# Fitting an antibody to a BolA family regulator

A lysine on a loop of the target, a BolA family transcriptional regulator from Gammaproteobacteria, reaches between the two chains of an antibody Fv and meets an aspartate from each. Beside it, a helix presents an arginine and several nonpolar side chains. The structures and binding effects described here, however plausible, are computed rather than measured.

Target: MNEQDLMQRIKEIYPDAEISVAGESCSFEVNVTTPAFADMKSLQRQRSILTLFNQEIASGELHALTIRAKTPDEVAAS

Starting design: VH: EVKLQESGAELVKPGASVKLSCKASGYTSDESDLDWVKQRPGQGLEWIGNIEGSTGKTNYNEKFKNKATLTVDTSSSTAYMQLSSLTSDDSAVYYCARDELIILRGKFKTYFFWGQGTSVTVSS VL: DIVMTQSQKFMSTSVGDRVSITCKASQNVGGLLSWYQQKPGKSPKPLIYWAGNRKTGVPDRFTGSRSGTDFTLTISNVQSEDLADYFCEQDFLKHNTFGAGTKLELK

This is the structural model for those sequences.
């Protein structure tokens, strides 16, 4: 699993998202920023992204995935 | 195992208010969401709203935002829903339901469980 | 609001049959679709989460699948205890919505 694979899968459901990825190999930290999250509960933002990687998590190919999912307004306020 | 224990059945008069409770046990995370759902006899399920565990934010179905008030007491792990200005249309079973994300040995797990329901009967 | 349509209100079956219950979302729900079983006088029992993940303790004769916005709950080798109401739910947007339900009954 590499950074480009992560970004591409997330863009398929959030095509306007700004994504940054840190980490490598099997452990990644992902920041996803999109106005689309305004209509979503915080927990569901993470779940919508995690479901894209169910197989890799189950197989152990991906050991850890930390997701920070915010709107642009939430990022500006932090 | 997480369990949700809802308060007992309520028989109330029109125009009154009632406060229902939902107590969680076995709960180890403050990031779970707690949802409330209405079911009238012989009818489907209607989502009332929830409280997001991570932020404390409440989200309401527009239909219920002037009917229901959702609160939580984190010290007792108890959520509350107050229903105001009761009418016969409010006679229903009310469920609480909890969702959380659990990481087990590098795996992510979503968990759903529902309380047993609280029956509210509004009678003249 | 996202509308969840269960086009069949009733399905007749026999023990041992294979049945498929469908649910169509009015827009993309990102795979955040759950299936519930409800028997009279009981609370809804979760069966499937994230479209295809079986909750612990649910028999493997229950399977969930997704094709775009079309979701299917399949019950193979139907048992008498499987006769119940079945609901789908989306939890993708803040306003959760449920299908109207499909009642599985004996032929």

Numbering is sequential along each chain. Antibody residues are marked VH or VL, and unmarked residues belong to the target.

## Along the helix

Problem 1. Is VL G30L a neutral change for predicted binding?

Solution. No, it is highly beneficial. The CDR-L1 glycine only grazes T51, whereas leucine rests against I13 and S48, probably burying surface that glycine leaves open. The swap is kept.

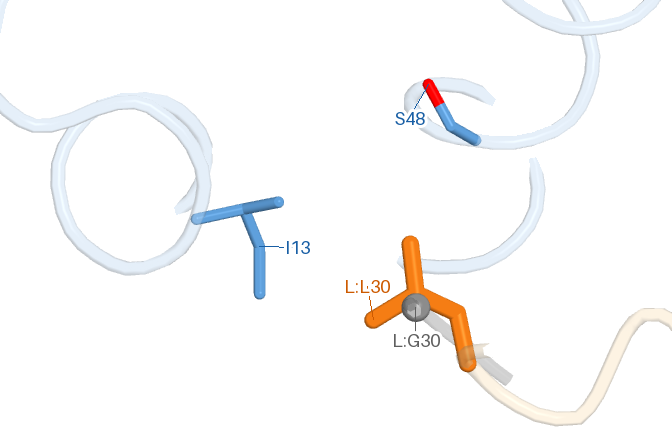
VL G30L near I13 and S48, with the old side chain gray, the new one orange and target residues blue. Only one of the repeated predictions is pictured each time, with dashes for its possible hydrogen bonds; the description keeps to bonds found in a majority of the models.

Problem 2. How does VH F108M with VL D91G stack up against the best design so far?

Solution. It is predicted to fall far behind. Beforehand, VH F108 covers L50 and I57, while VL D91 forms salt bridges with K41 and R47 and hydrogen-bonds to Q44. Losing that carboxylate could be costly, but the variant cannot be placed reliably and neither swap is isolated.

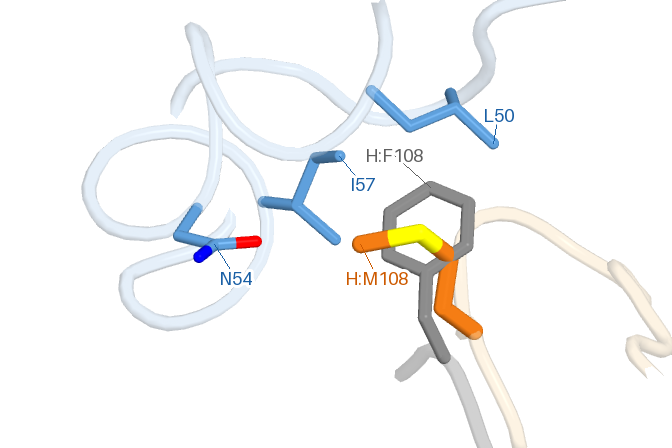
VH F108M with L50, N54 and I57.

Problem 3. Should VH F108W, VH T110D and VL G31V together be considered a downgrade?

Solution. No, a predicted upgrade. In CDR-H3, tryptophan covers L50 and I57 with a larger ring system, and aspartate replaces threonine's hydrogen bond to R47 with a salt bridge. Valine gives CDR-L1 a contact with T51, and VH L101 settles against L43 and R47. Any of the swaps may contribute, and all three carry forward.

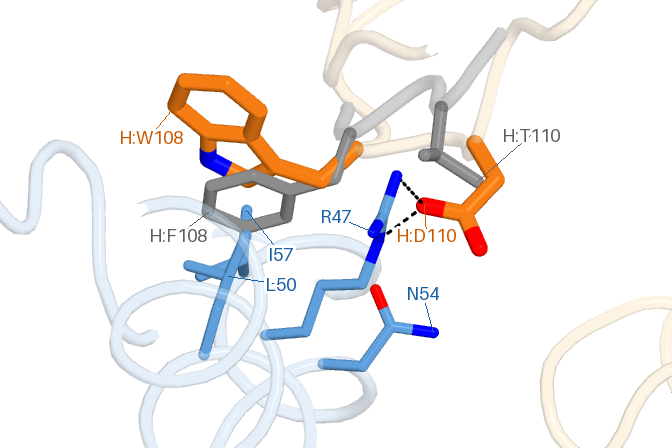
VH F108W and VH T110D with R47, L50, N54 and I57.

## The lysine loop and its surroundings

Problem 4. Does VL K94I weaken binding?

Solution. No, predicted binding looks unaffected. This CDR-L3 position keeps its backbone hydrogen bonds to D39 and Q44, which may explain its tolerance. Isoleucine adds packing against M40 and K41, but VL L93 loses M40. The swap is set aside.

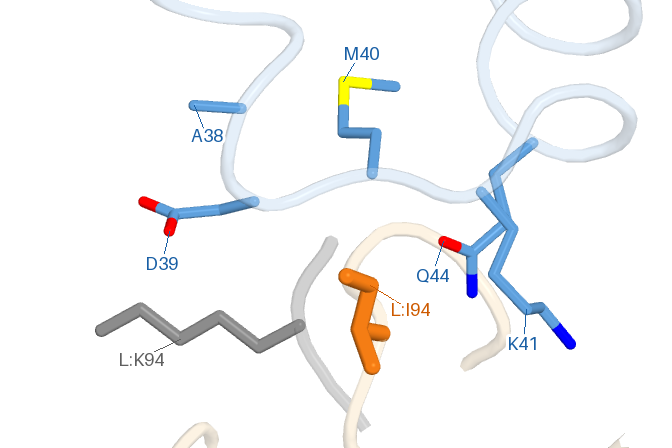
VL K94I with D39, M40, K41 and Q44.

Problem 5. After VH L34I, does the antibody attach better?

Solution. No, it is predicted to attach less well. Neither side chain at this CDR-H1 position holds the target. Elsewhere, VH L101 loses L43 and VL W50 gains N54, an exchange that does not clearly explain the decline.

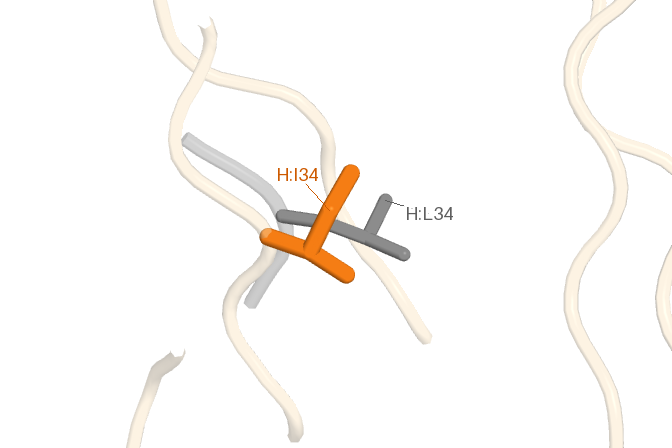
VH L34I, with no target residue close enough to draw.

Problem 6. Is VH Y111A neutral as far as binding goes?

Solution. No, the predicted effect is detrimental. Neither residue has a lasting target contact, yet VL D91 loses its salt bridge to K41, VL L30 leaves S48 and VL W50 leaves T51. New backbone hydrogen bonds to R47 and Q44 apparently fail to compensate. The CDR-H3 tyrosine may brace neighbouring loops.

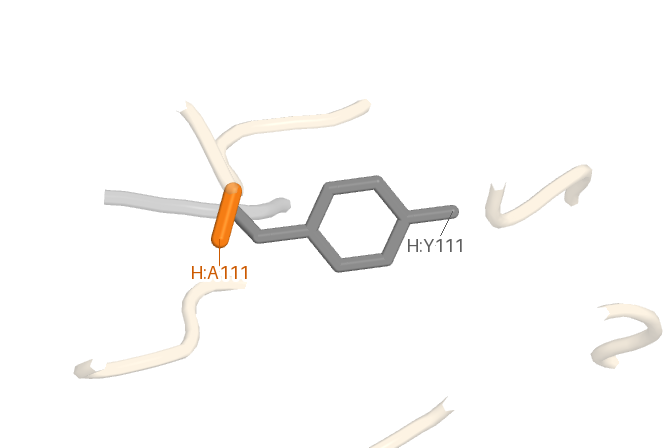
VH Y111A, with no target residue in drawing range.

Problem 7. How does VH N50G with VH E52V compare with the best design so far?

Solution. It trails far behind in predicted binding. In CDR-H2, the asparagine brushes K41, while the glutamate lies against K41 and hydrogen-bonds to the side chain and backbone of S42. Neither replacement engages the target. Valine's side chain cannot accept hydrogen bonds, a likely cause, though glycine may also loosen the loop.

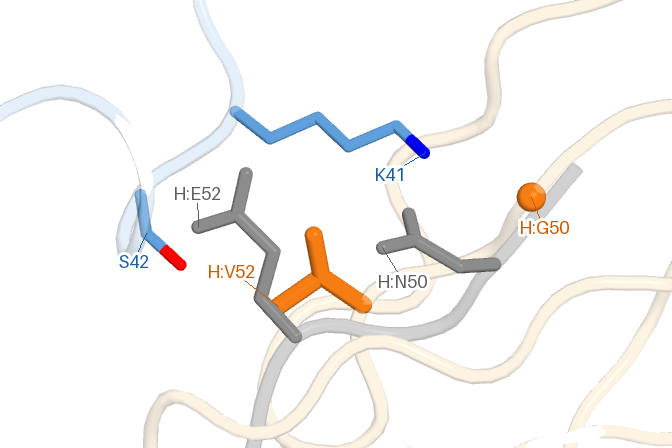
VH E52V and VH N50G with K41 and S42.

## Around the arginine

Problem 8. Are VH S54L, VH N59D and VH L101W together a downgrade?

Solution. Yes, a predicted downgrade. The CDR-H2 swaps give up a glancing touch on S42 and packing against K41, and VH E52 loses its bond to the S42 backbone. In CDR-H3, tryptophan retains R47 but not L43, perhaps because it is too bulky. Added contacts from VH N50 and VL W50 do not rescue the combination.

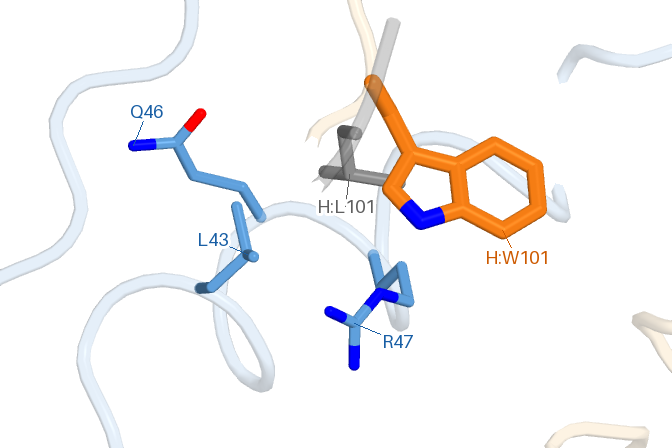
VH L101W with L43, Q46 and R47.

Problem 9. Does VH D110N with VL L93Q weaken binding?

Solution. No, modelled binding is about the same. Asparagine exchanges the R47 salt bridge for a hydrogen bond, and glutamine in CDR-L3 leans on M40 as leucine does. A neutral polar partner may suffice at VH 110, although the swaps could offset each other. Neither is kept.

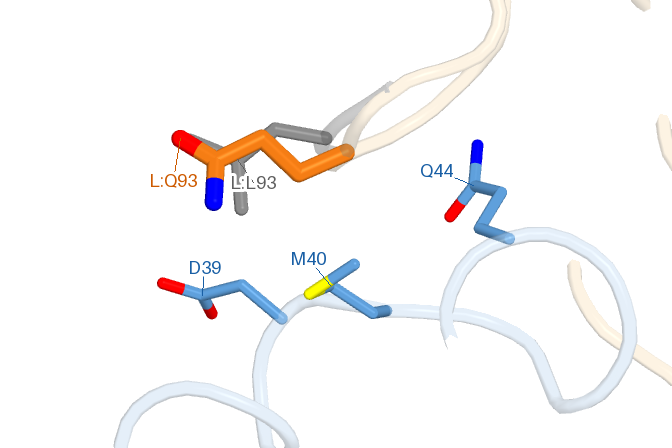
VL L93Q with D39, M40 and Q44.

Problem 10. With VH D30T, VH D110T and VL L30H, does the antibody attach better?

Solution. No, it is expected to attach less well. VH 30 makes no stable contact either way. Threonine at VH 110 gives up the salt bridge and scarcely reaches R47, histidine keeps I13 but loses S48, and VL L93 slips off M40. The blame cannot be assigned to one swap.

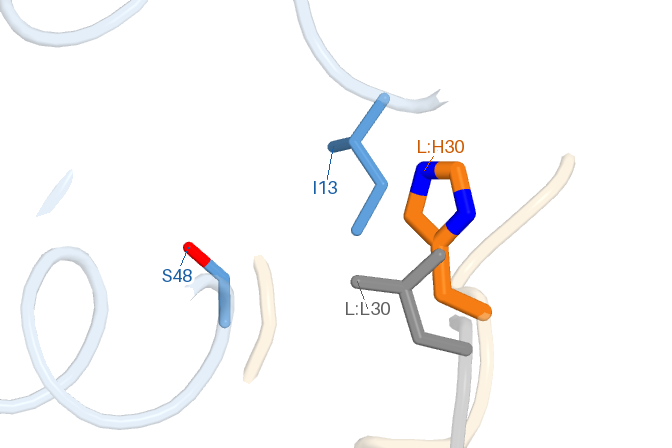
VL L30H with I13 and S48.

Problem 11. Is VH L101I with VL L30Y a neutral change?

Solution. No, it is predicted to be severely detrimental. VH L101 had rested on L43 and R47, and VL L30 on I13 and S48. Earlier branching or a bulky ring might spoil those fits, but without a trustworthy bound structure this remains a guess.

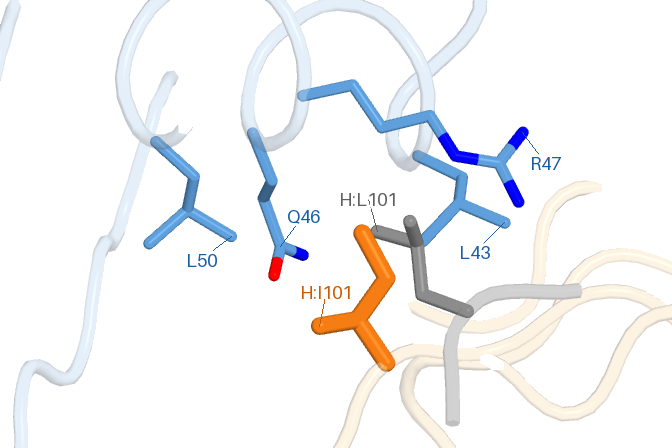
VH L101I with L43, Q46, R47 and L50.

## Across the VH and VL loops

Problem 12. How does VH R105G stack up against the best design so far?

Solution. Roughly level in predicted binding. Neither residue at this CDR-H3 position grips the target, so the arginine seems dispensable. VL W50 gains N54 and VH L101 loses L43, as in trial 5, suggesting that this exchange alone does not decide the outcome. The swap is not kept.

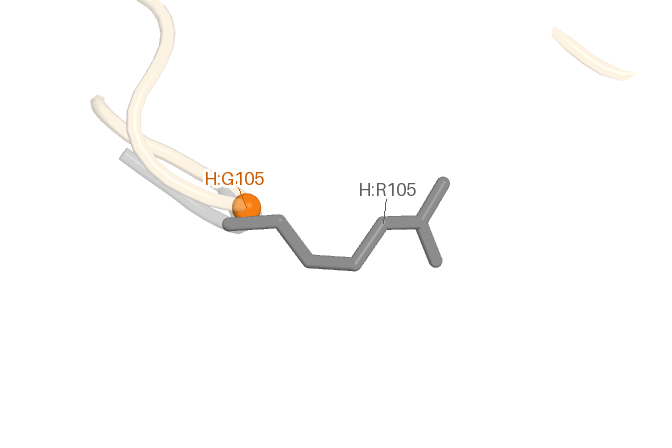
VH R105G, with no target residue near enough to show.

Problem 13. Should VH D33A count as a downgrade?

Solution. Yes, according to the prediction. The CDR-H1 aspartate sits against L43, which alanine hardly reaches. VL W50 gains N54 and the VL K94 backbone bonds to K41, but the lost packing, or lost negative charge near a basic site, may matter more.

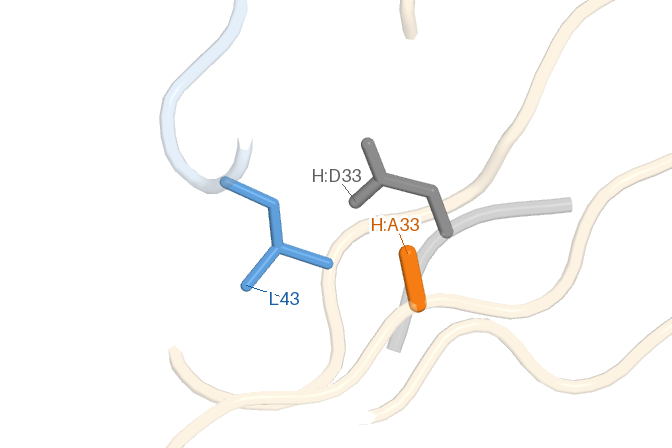
VH D33A with L43.

Problem 14. Does VH L101E with VL K94V weaken binding?

Solution. Yes, it is predicted to. Valine preserves lysine's contacts with D39 and Q44. Glutamate keeps L43 but loses R47 despite their opposite charges, perhaps because this spot prefers nonpolar packing. Meanwhile, a K41 salt bridge shifts from VL D91 to VH D33, VH E52 loses the S42 backbone and VL L93 loses M40, so the cause is uncertain.

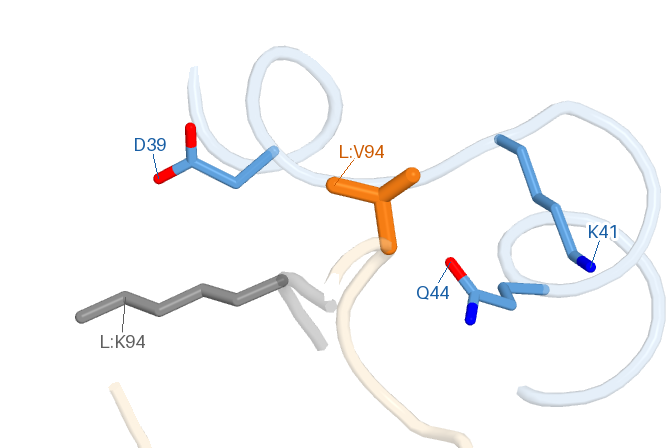
VL K94V with D39, K41 and Q44.

Problem 15. After VH L101D, VH W108K and VL W50E, does the antibody attach better?

Solution. No, computed binding is weaker. The CDR-L2 glutamate keeps T51 and adds a salt bridge to R47. However, aspartate holds L43 without R47, and lysine abandons L50 and I57, merely skimming N54. Lost nonpolar packing plausibly outweighs the new charge pair.

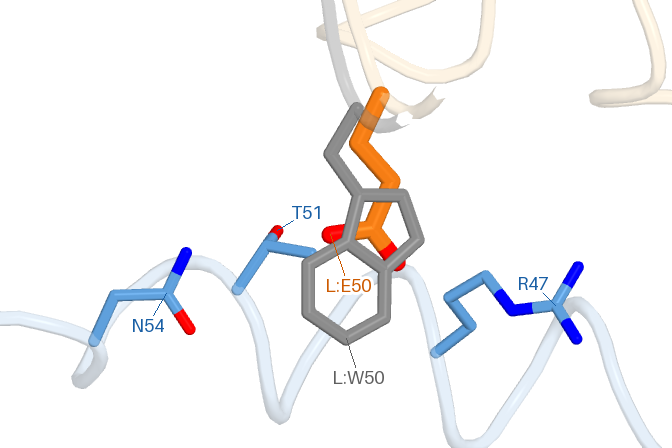
VL W50E with R47, T51 and N54.

Problem 16. Is VL K94I with VL H95P neutral for binding?

Solution. No, it is predicted to be beneficial. Isoleucine keeps the backbone bond to D39 and adds M40 and K41, though the Q44 bond goes. VH N50 closes on K41, while VH L101 leaves L43. Neither histidine nor proline has a steady target contact. Since VL K94I alone is neutral, proline appears to make the difference, perhaps by stiffening CDR-L3 beside the isoleucine. Both are kept.

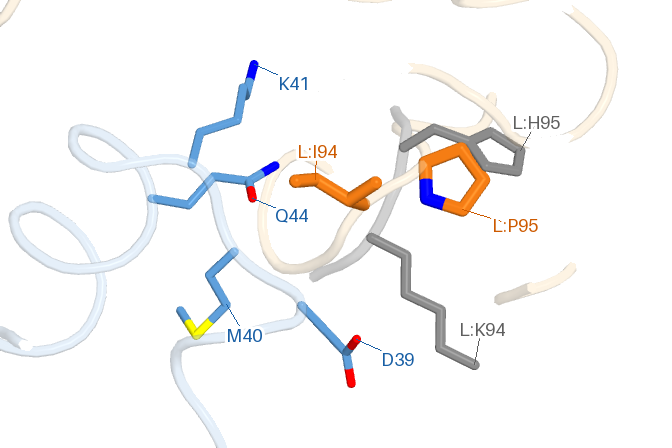
VL K94I and VL H95P with D39, M40, K41 and Q44.

## The whole interface

The best design overall combines VH F108W and VH T110D with VL G30L, VL G31V, VL K94I and VL H95P. It is predicted to bind far better than the start, with a confidently modelled interface.

Final design: VH: EVKLQESGAELVKPGASVKLSCKASGYTSDESDLDWVKQRPGQGLEWIGNIEGSTGKTNYNEKFKNKATLTVDTSSSTAYMQLSSLTSDDSAVYYCARDELIILRGKWKDYFFWGQGTSVTVSS VL: DIVMTQSQKFMSTSVGDRVSITCKASQNVLVLLSWYQQKPGKSPKPLIYWAGNRKTGVPDRFTGSRSGTDFTLTISNVQSEDLADYFCEQDFLIPNTFGAGTKLELK

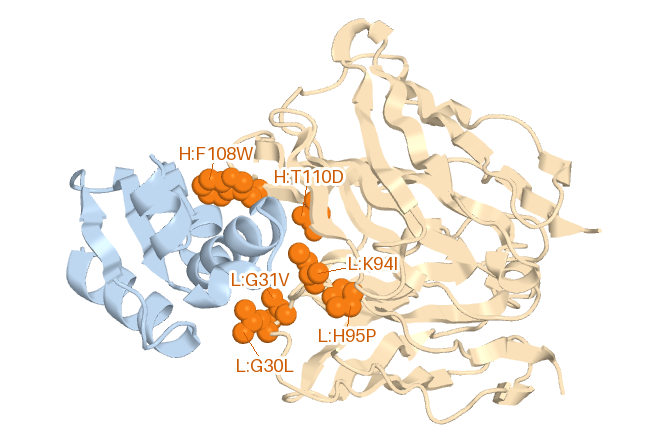
The final complex, with the target pale blue, the antibody pale orange and changed side chains as orange spheres.

The predictions favor carboxylates around K41 and R47, supplied by VH D35, VH D99 and VL D91, with aspartate or possibly asparagine at VH 110. They also favor a hydrogen-bond acceptor for S42 at VH 52, and aspartate over alanine beside L43 at VH 33.

Around this polar centre, they prefer fitted nonpolar side chains: above all VL L30 against I13 and S48, along with VH L101 on the helix and an aromatic at VH 108 over L50 and I57. VL 94 holds D39 through its backbone, and does best here as isoleucine followed by proline.

Though the evidence comes from combined swaps, they discourage charges at VH 101 and VH 108, rings at VL 30, and removing VH E52 or VL D91. VH L34 and VH Y111 are best left alone, even though neither steadily touches the target.